# Side-Chain Requirements of a Minibinder Against a FabA-Like Domain Protein

The surface that this 86-residue minibinder covers on the FabA-like domain protein of *Capnocytophaga* comprises exposed strands, part of a helix and neighbouring loops. It offers backbone groups for hydrogen bonding amid hydrophobic and charged side chains.

Target sequence: MHPSILKYLPHRPPMQMLDTITLINDTSIVTCFQIKEDCIFLCEGYFTESGLIENMAQTCSAIVGQFFFDKNDEGSKKIIGYISAIKKAEIFDLPQVTQTIRTEASLLSRYDDKGYSICAMDCAAYYQQHLLATAQMNLFIKEND

Starting binder: RRLRLDNFEITEAQFDAILAIAEEAFAAAADPDGPERREEVFPVDDDLSVEVISFRYEGDPMVSALVILPDGSTIPFGTFSWDDRR

Co-folded model of the target and the binder:
Amino acid sequence: MHPSILKYLPHRPPMQMLDTITLINDTSIVTCFQIKEDCIFLCEGYFTESGLIENMAQTCSAIVGQFFFDKNDEGSKKIIGYISAIKKAEIFDLPQVTQTIRTEASLLSRYDDKGYSICAMDCAAYYQQHLLATAQMNLFIKEND
Amino acid sequence: RRLRLDNFEITEAQFDAILAIAEEAFAAAADPDGPERREEVFPVDDDLSVEVISFRYEGDPMVSALVILPDGSTIPFGTFSWDDRR
């Protein structure tokens, strides 16, 4: 049984680009996302490059989110996360509406200071066994309060 | 290969400008008499623009920002949900 994405991420419709977390630990995460017809990142039946990058970024962000939401059961805290750098990103193919993508991410390094984290992440998105995209990015995560 | 990015970073000045734009959009989205969802593009500087998607979910305002590169590519920047407690 896997926890709700709402426990790990602040994203809400229509910006949720994740459905479920199928594996999560301190350094790794696997997610699934079915591309529905009302998805805001569709173009002519295809999930866009921006959609794939957003899906990968949300997958990466959830690793740090587990520390803010799991350790603090208070529902009042807000988290600000953003992509500060993309060291490398490649998109090979785009998935189509109705397809489910599986995204895997790993935490390469993490620096914590008062009120924020800087995370270097490595990730890849798949449809079935086909590699769709890879990315290596830095995220800044901080509490908004 | 449909897209390749190498060594993309935003400057501190670009980051500050994007946050200021997002904060203004958030304040506008918090107005219950305003539209439920709005999409706007703003210049950041000569090199970047930002697309801001502002909306309310169950009455709570939220803002998502996507950076638009000179070649027209868009990259997610972040999603913001401020709590106005004053």
């Amino acid at each position: 049984m896997h926890p709700s994405i709402l426990k790990y991420l602040p994203h809400r419709p229509p910006m949720q680009m994740l459905d479920t977390i199928t594996l999560i630990n301190d350094t790794s995460i696997v997610t699934c996302f079915q591309i529905k017809e009302d998805c805001i990142f569709l173009c002519e039946g295809y999930f866009t490059e921006s959609g794939l990058i957003e899906n990968m970024a949300q997958t990466c962000s959830a690793i740090v989110g587990q520390f803010f939401f799991d350790k603090n059961d208070e529902g009042s805290k807000k988290i600000i996360g953003y992509i500060s750098a993309i060291k490398k990103a490649e998109i090979f193919d785009l998935p189509q509406v109705t397809q489910t993508i599986r995204t895997e991410a790993s935490l390469l390094s993490r620096y914590d200071d008062k009120g924020y984290s800087i995370c270097a992440m490595d990730c890849a998105a798949y449809y079935q066994q086909h590699l769709l995209a890879t990315a290596q990015m830095n995220l800044f995560i901080k509490e908004n309060d | 290969r449909r897209l390749r990015l190498d060594n993309f970073e935003i400057t501190e000045a670009q980051f500050d400008a994007i946050l200021a734009i997002a904060e203004e959009a958030f304040a506008a989205a918090a107005d219950p008499d305003g539209p439920e969802r709005r999409e706007e593009v703003f210049p950041v500087d000569d090199d970047l623009s930002v697309e801001v998607i502002s909306f309310r979910y169950e009455g709570d305002p939220m803002v998502s920002a996507l950076v638009i590169l000179p070649d027209g590519s868009t990259i997610p920047f972040g999603t913001f949900s401020w709590d106005d407690r004053r």

All structures and outcomes here are computed, and none has been checked by experiment. Each mutant is built from and compared with the best design so far, initially the starting binder.

## 1. Phe8→Trp/Ile75→Asp/Thr79→Gln

The predicted verdict on Phe8→Trp/Ile75→Asp/Thr79→Gln is strongly detrimental. Binder Phe8 and Ile75 originally rest against target Ile86, and Thr79 against target His11. The mutant cannot be placed reliably. A carboxylate beside hydrophobic Ile86 may be costly, although the three effects are inseparable.

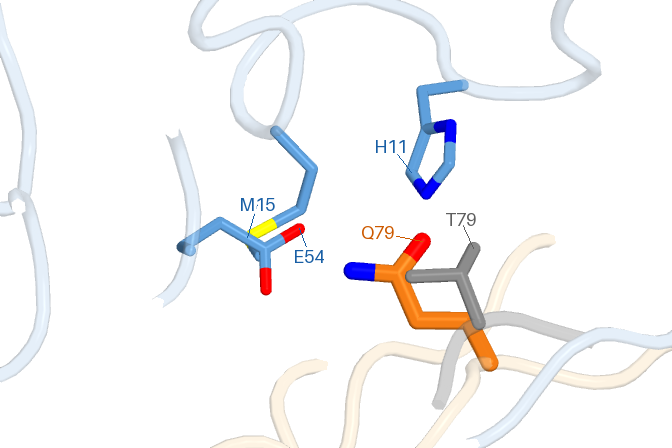
Thr79→Gln overlaid on the earlier pose, with the old side chain gray, the new one orange, and target His11, Met15 and Glu54 blue. Each close-up shows one of several predicted models, with close polar atoms joined by dashes; the text counts only contacts that most of the models share.

## 2. Asn7→His/Phe8→Met/Trp82→Arg

Mutant Asn7→His/Phe8→Met/Trp82→Arg is modelled as sharply affinity-lowering. Binder Asn7 and Phe8 normally form backbone hydrogen bonds with target Ile86, while binder Trp82 has no steady target contact. No dependable complex emerges, perhaps because the binder's loop or fold is disturbed.

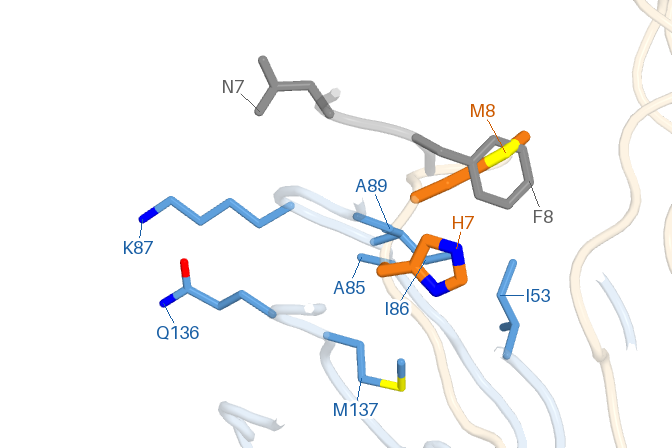
Asn7→His/Phe8→Met overlaid on the earlier pose, near target Ala85, Ile86 and Lys87.

## 3. Asn7→Leu/Phe77→Asp/Phe80→Asn

With Asn7→Leu/Phe77→Asp/Phe80→Asn installed, the binder is expected to be far inferior. Its placement becomes uncertain. Binder Phe77 and Phe80 had covered target Tyr82 and Ile80, which small polar groups probably shield poorly. Replacing Asn7 may also strain its backbone pairing.

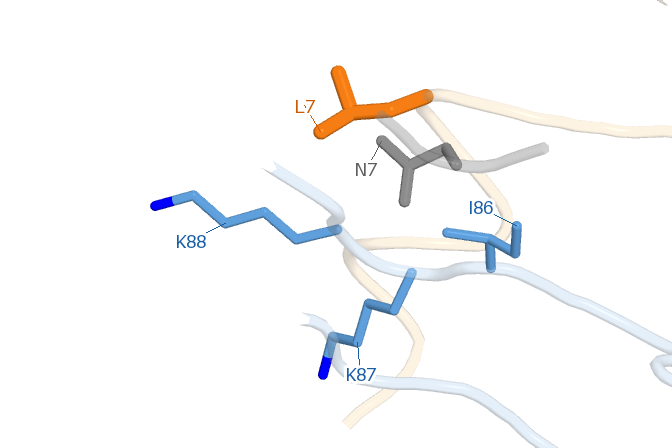
Asn7→Leu overlaid on the earlier pose, near target Ile86, Lys87 and Lys88.

## 4. Ser64→Ala/Arg85→Ala

The computed verdict on Ser64→Ala/Arg85→Ala is detrimental. Binder Ser64 had touched target Met15, and Arg85 had formed a salt bridge with target Asp145. Losing either the hydroxyl or the charge could matter, but no trustworthy pose shows which.

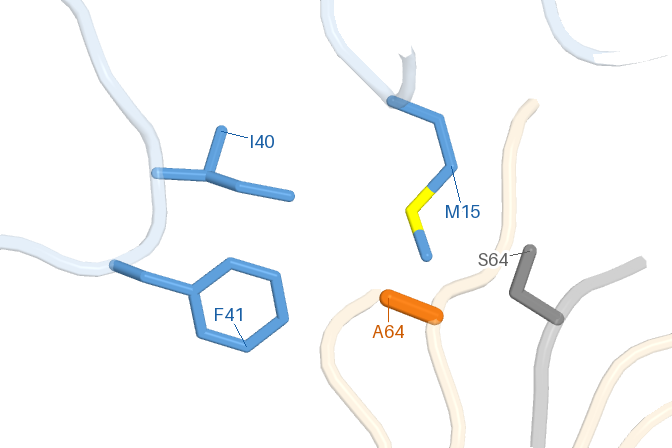
Ser64→Ala with target Met15, Ile40 and Phe41.

## 5. Ile53→Glu/Ser64→Asp

Ile53→Glu/Ser64→Asp is predicted to lower affinity greatly. Binder Ile53 originally grazes target Met15 and Ile40, and Ser64 also meets Met15. The mutant has no well-defined position, plausibly because two carboxylates would have to shed water beside a nonpolar patch.

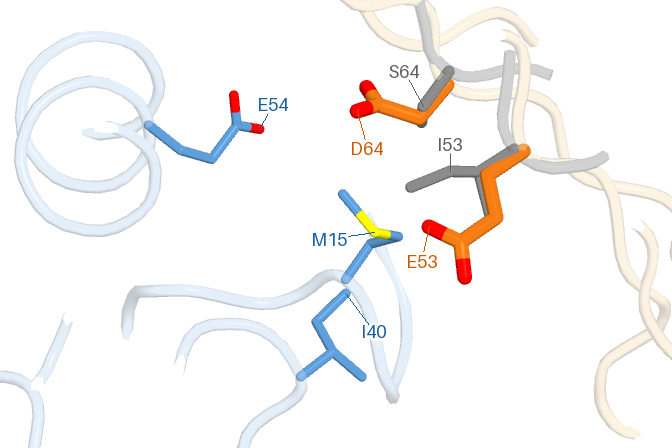
Ile53→Glu/Ser64→Asp with target Met15, Ile40 and Glu54.

## 6. Phe55→Tyr

With Phe55→Tyr, the model predicts a roughly equivalent binder. Tyrosine keeps the ring's contacts with target Pro13, Pro14 and Met15 and adds Arg12, while binder Phe8 loses its packing against target Ile86. The hydroxyl seems merely tolerated and is not retained.

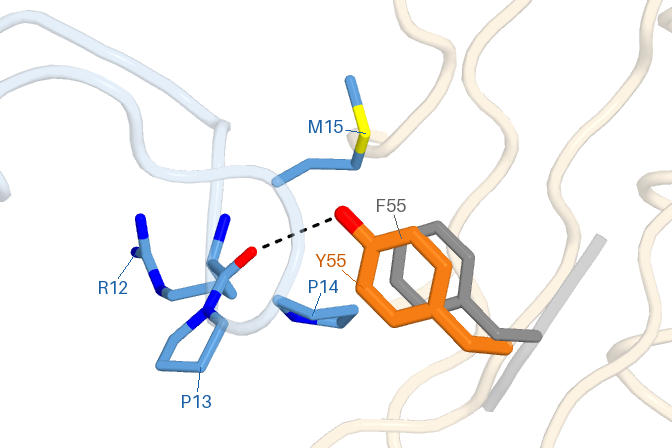
Phe55→Tyr with target Arg12, Pro13, Pro14 and Met15.

## 7. Asp6→Glu

Asp6→Glu is judged inconsequential for predicted binding. Either acid only brushes target Ile86, Lys87 and Lys88, so extra length apparently offers little. Asp6 stays.

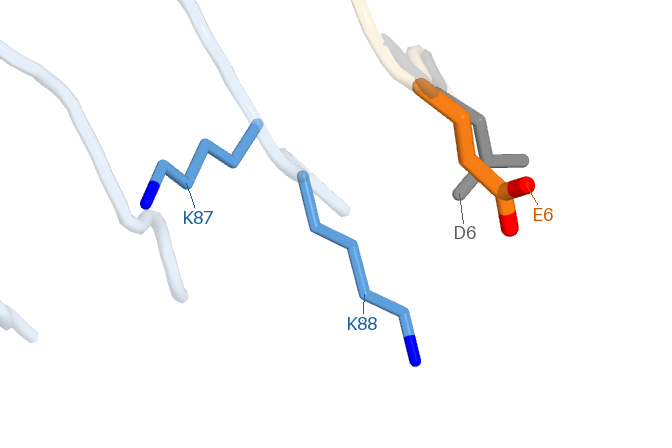
Asp6→Glu with target Lys87 and Lys88.

## 8. Phe8→Glu/Arg56→Glu/Trp82→Asp

Mutant Phe8→Glu/Arg56→Glu/Trp82→Asp is computed to be strongly affinity-lowering. Of these binder positions, only Phe8 had steadily contacted the target, at Ile86. The complex is now unresolved; charge beside Ile86 or a destabilised binder could be responsible.

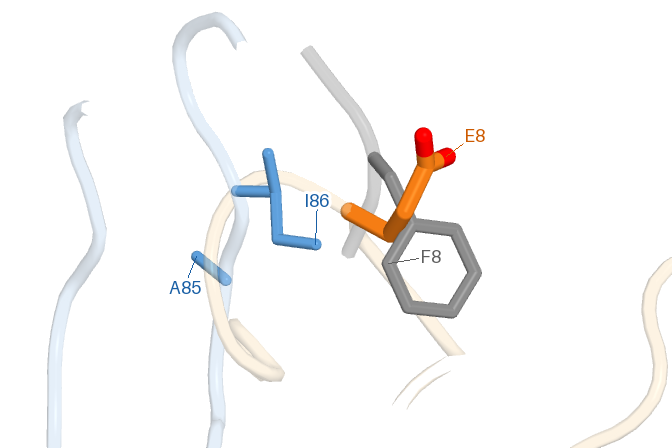
Phe8→Glu overlaid on the earlier pose, near target Ala85 and Ile86.

## 9. Phe8→Val/Tyr57→Asp/Arg85→Leu

Carrying Phe8→Val/Tyr57→Asp/Arg85→Leu, the design is expected to bind far worse. The mutations remove the rings that met target Ile86, Arg12 and Pro13, and the charge paired with target Asp145. Any of these losses may contribute, and no reliable arrangement is found.

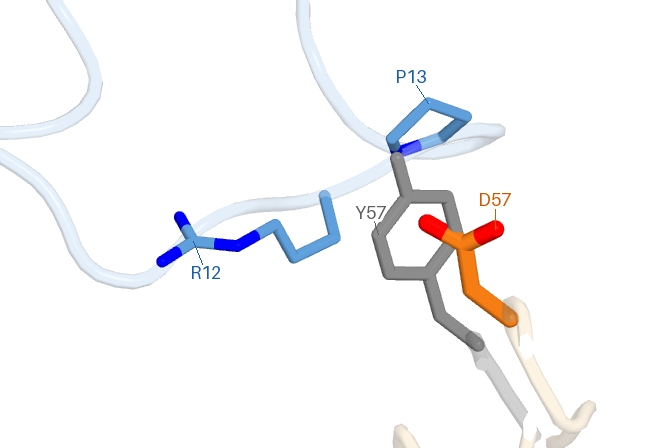
Tyr57→Asp overlaid on the earlier pose, near target Arg12 and Pro13.

## 10. Arg4→Asp/Tyr57→Asp/Phe80→Trp

The prediction for Arg4→Asp/Tyr57→Asp/Phe80→Trp is severely detrimental. Binder Arg4 had formed a salt bridge with target Glu90, which aspartate would likely repel. The Tyr57 ring also disappears, and tryptophan may crowd target Ile80. Without a credible pose, these explanations remain conjecture.

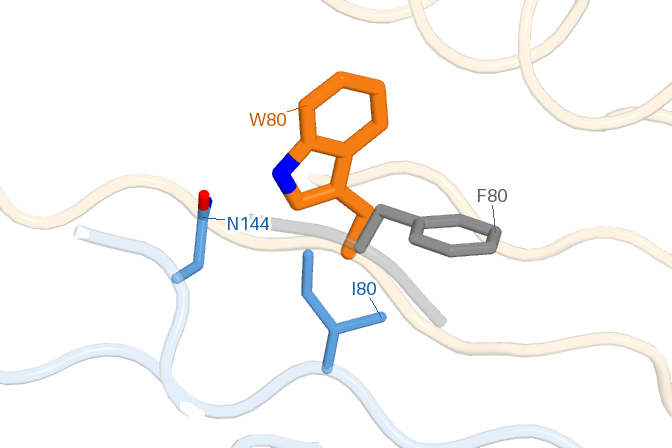
Phe80→Trp overlaid on the earlier pose, near target Ile80 and Asn144.

## 11. Ile10→Leu/Arg37→Phe

Mutant Ile10→Leu/Arg37→Phe is modelled as affinity-enhancing and becomes the best design so far. Leu10 lightly touches target Ile83 as well as Ser84, its predecessor's neighbour. Phe37 takes over arginine's contact with target Pro14, where an aromatic face may better suit the proline ring. Binder Leu19 and Phe80 gain contact with target Tyr82, while Phe8 stops packing against target Ile86. Neither mutation can be credited alone.

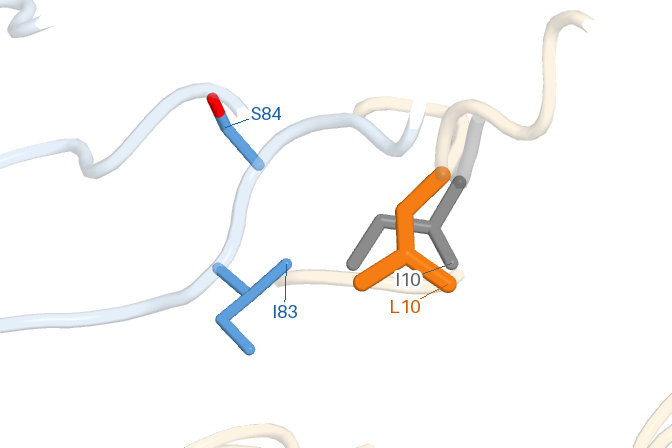
Ile10→Leu with target Ile83 and Ser84.

## 12. Tyr57→Asp

With Tyr57→Asp alone, the binder is predicted to be inferior. Tyrosine lies against target Arg12 and Pro13, whereas aspartate reaches only Arg12. A complementary charge apparently cannot replace the ring's coverage, so Tyr57 stays.

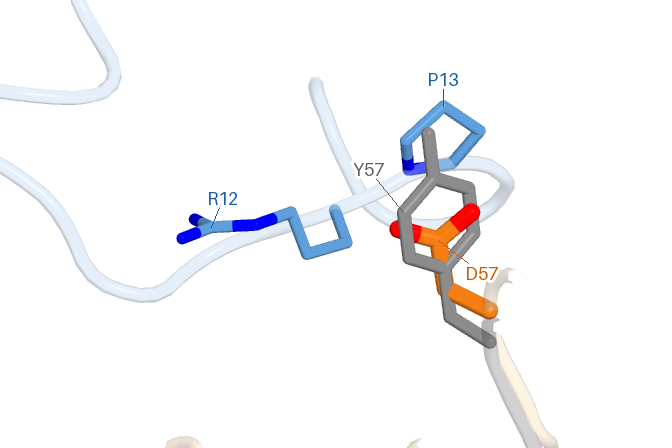
Tyr57→Asp with target Arg12 and Pro13.

## 13. Leu3→Tyr/Asp6→Asn/Glu9→Asp

The computed verdict on Leu3→Tyr/Asp6→Asn/Glu9→Asp is highly detrimental. Binder Leu3 had packed against target Ile91 and Glu9 against target Ala85, with Asp6 only marginally involved. The mutant's position is indeterminate; one possibility is that bulky tyrosine disrupts backbone pairing with Ile91.

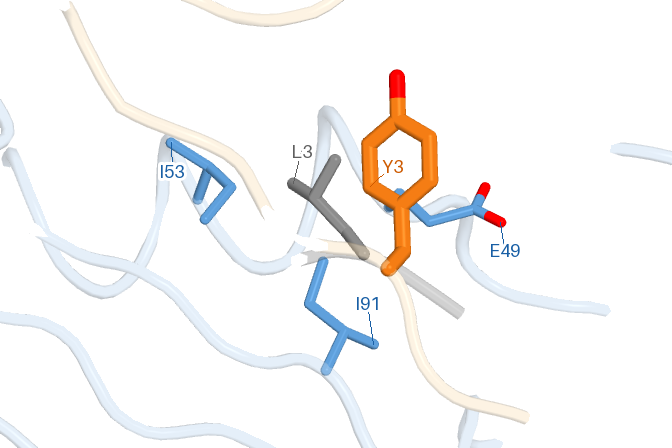
Leu3→Tyr with target Glu49, Ile53 and Ile91.

## 14. Phe8→Met/Phe77→Ala

Phe8→Met/Phe77→Ala is expected to lower affinity sharply. These phenylalanines had made backbone hydrogen bonds to target Ile86 and Ile83, respectively, and Phe77 also covered target Tyr82. No convincing complex remains, suggesting that one or both rings support the pairing.

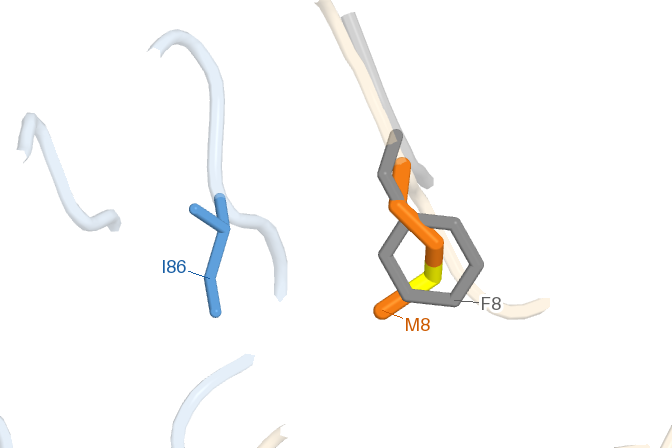
Phe8→Met with target Ile86.

## 15. Leu19→Val

With Leu19→Val in place, predicted binding is about equivalent. Both side chains reach target Tyr82 from the binder's helix, so the smaller one appears sufficient without offering an advantage. Leu19 is kept.

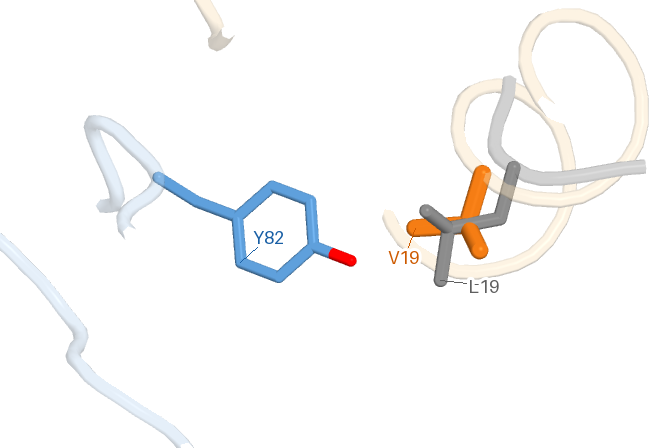
Leu19→Val with target Tyr82.

## 16. Phe15→Ile

The predicted verdict on Phe15→Ile is beneficial, and the mutation is carried forward. This helix position keeps its contact with target Tyr82 but gives up target Phe140. Binder Arg2 and Phe8 gain packing against target Ile91 and Ile86, while binder Phe80 leaves Tyr82. The smaller side chain may let the binder settle better along the target's strands.

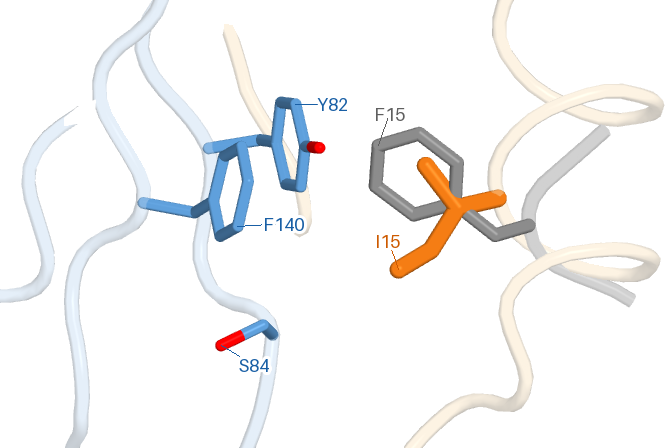
Phe15→Ile with target Tyr82, Ser84 and Phe140.

## 17. Leu5→Ile/Phe55→Thr/Thr79→Ser

Mutant Leu5→Ile/Phe55→Thr/Thr79→Ser is computed to be affinity-enhancing and is retained. Ile5 preserves the backbone hydrogen bond to target Ala89 and adds packing against target Ile86. Thr55 keeps only target Pro14 among the ring's former partners, while Ser79, like threonine, hydrogen-bonds to target His11.

Elsewhere, binder Ile53 gains target Met15 and Phe41, and binder Met62 shifts from target Arg12 to His11. Binder Arg2 loses a salt bridge to target Glu49, and Ile75 loses target Ile86. Beta-branched isoleucine and threonine may suit their strands, but individual contributions are unknown.

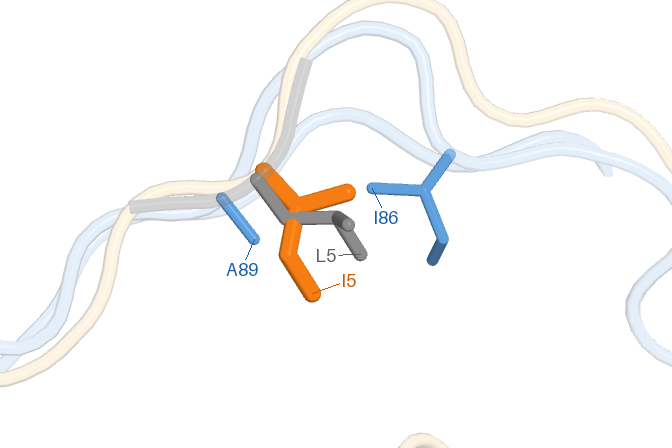
Leu5→Ile with target Ile86 and Ala89.

## The resulting interface

The best design overall carries Leu5→Ile/Ile10→Leu/Phe15→Ile/Arg37→Phe/Phe55→Thr/Thr79→Ser. Its interface is confidently modelled and predicted to be far better than that of the starting binder.

Final sequence: RRLRIDNFELTEAQIDAILAIAEEAFAAAADPDGPEFREEVFPVDDDLSVEVISTRYEGDPMVSALVILPDGSTIPFGSFSWDDRR

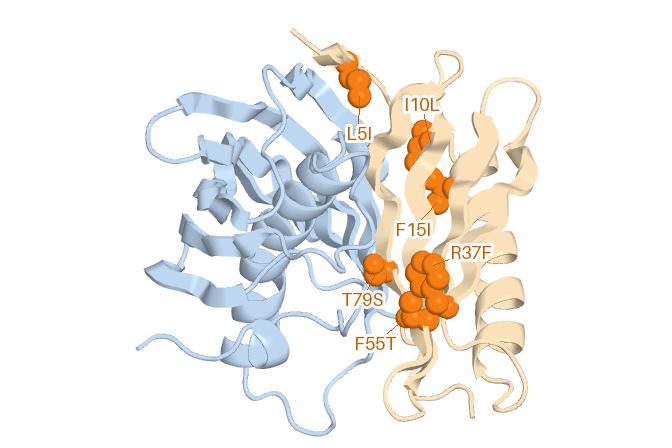
The final complex, with the target pale blue, the binder pale orange and side chains differing from the start as orange spheres.

The predictions favor backbone pairing from binder positions 2, 3, 5, 7, 8, 10 and 77 to the target stretch between Ile83 and Ile91. Hydrophobic side chains accompany it: Leu3 on target Ile91, Ile5 and Phe8 on target Ile86, Phe77 on target Tyr82, and Phe80 on target Ile80. Binder Arg1 and Arg4 complement target Glu90. At position 15, isoleucine is preferred to phenylalanine, the only gain isolated to one mutation.

Against the target's loops, the predictions favor a ring at binder position 57 and, in combination with other changes, nonpolar Phe37 and small hydroxyl residues at 55 and 79. Positions 6 and 19 tolerate the conservative changes tested singly. The predictions argue against aspartate at 57 and, on the less direct evidence of combined mutations, against replacing Phe8 or Phe77 or placing acids beside target Met15, Tyr82 and Ile86.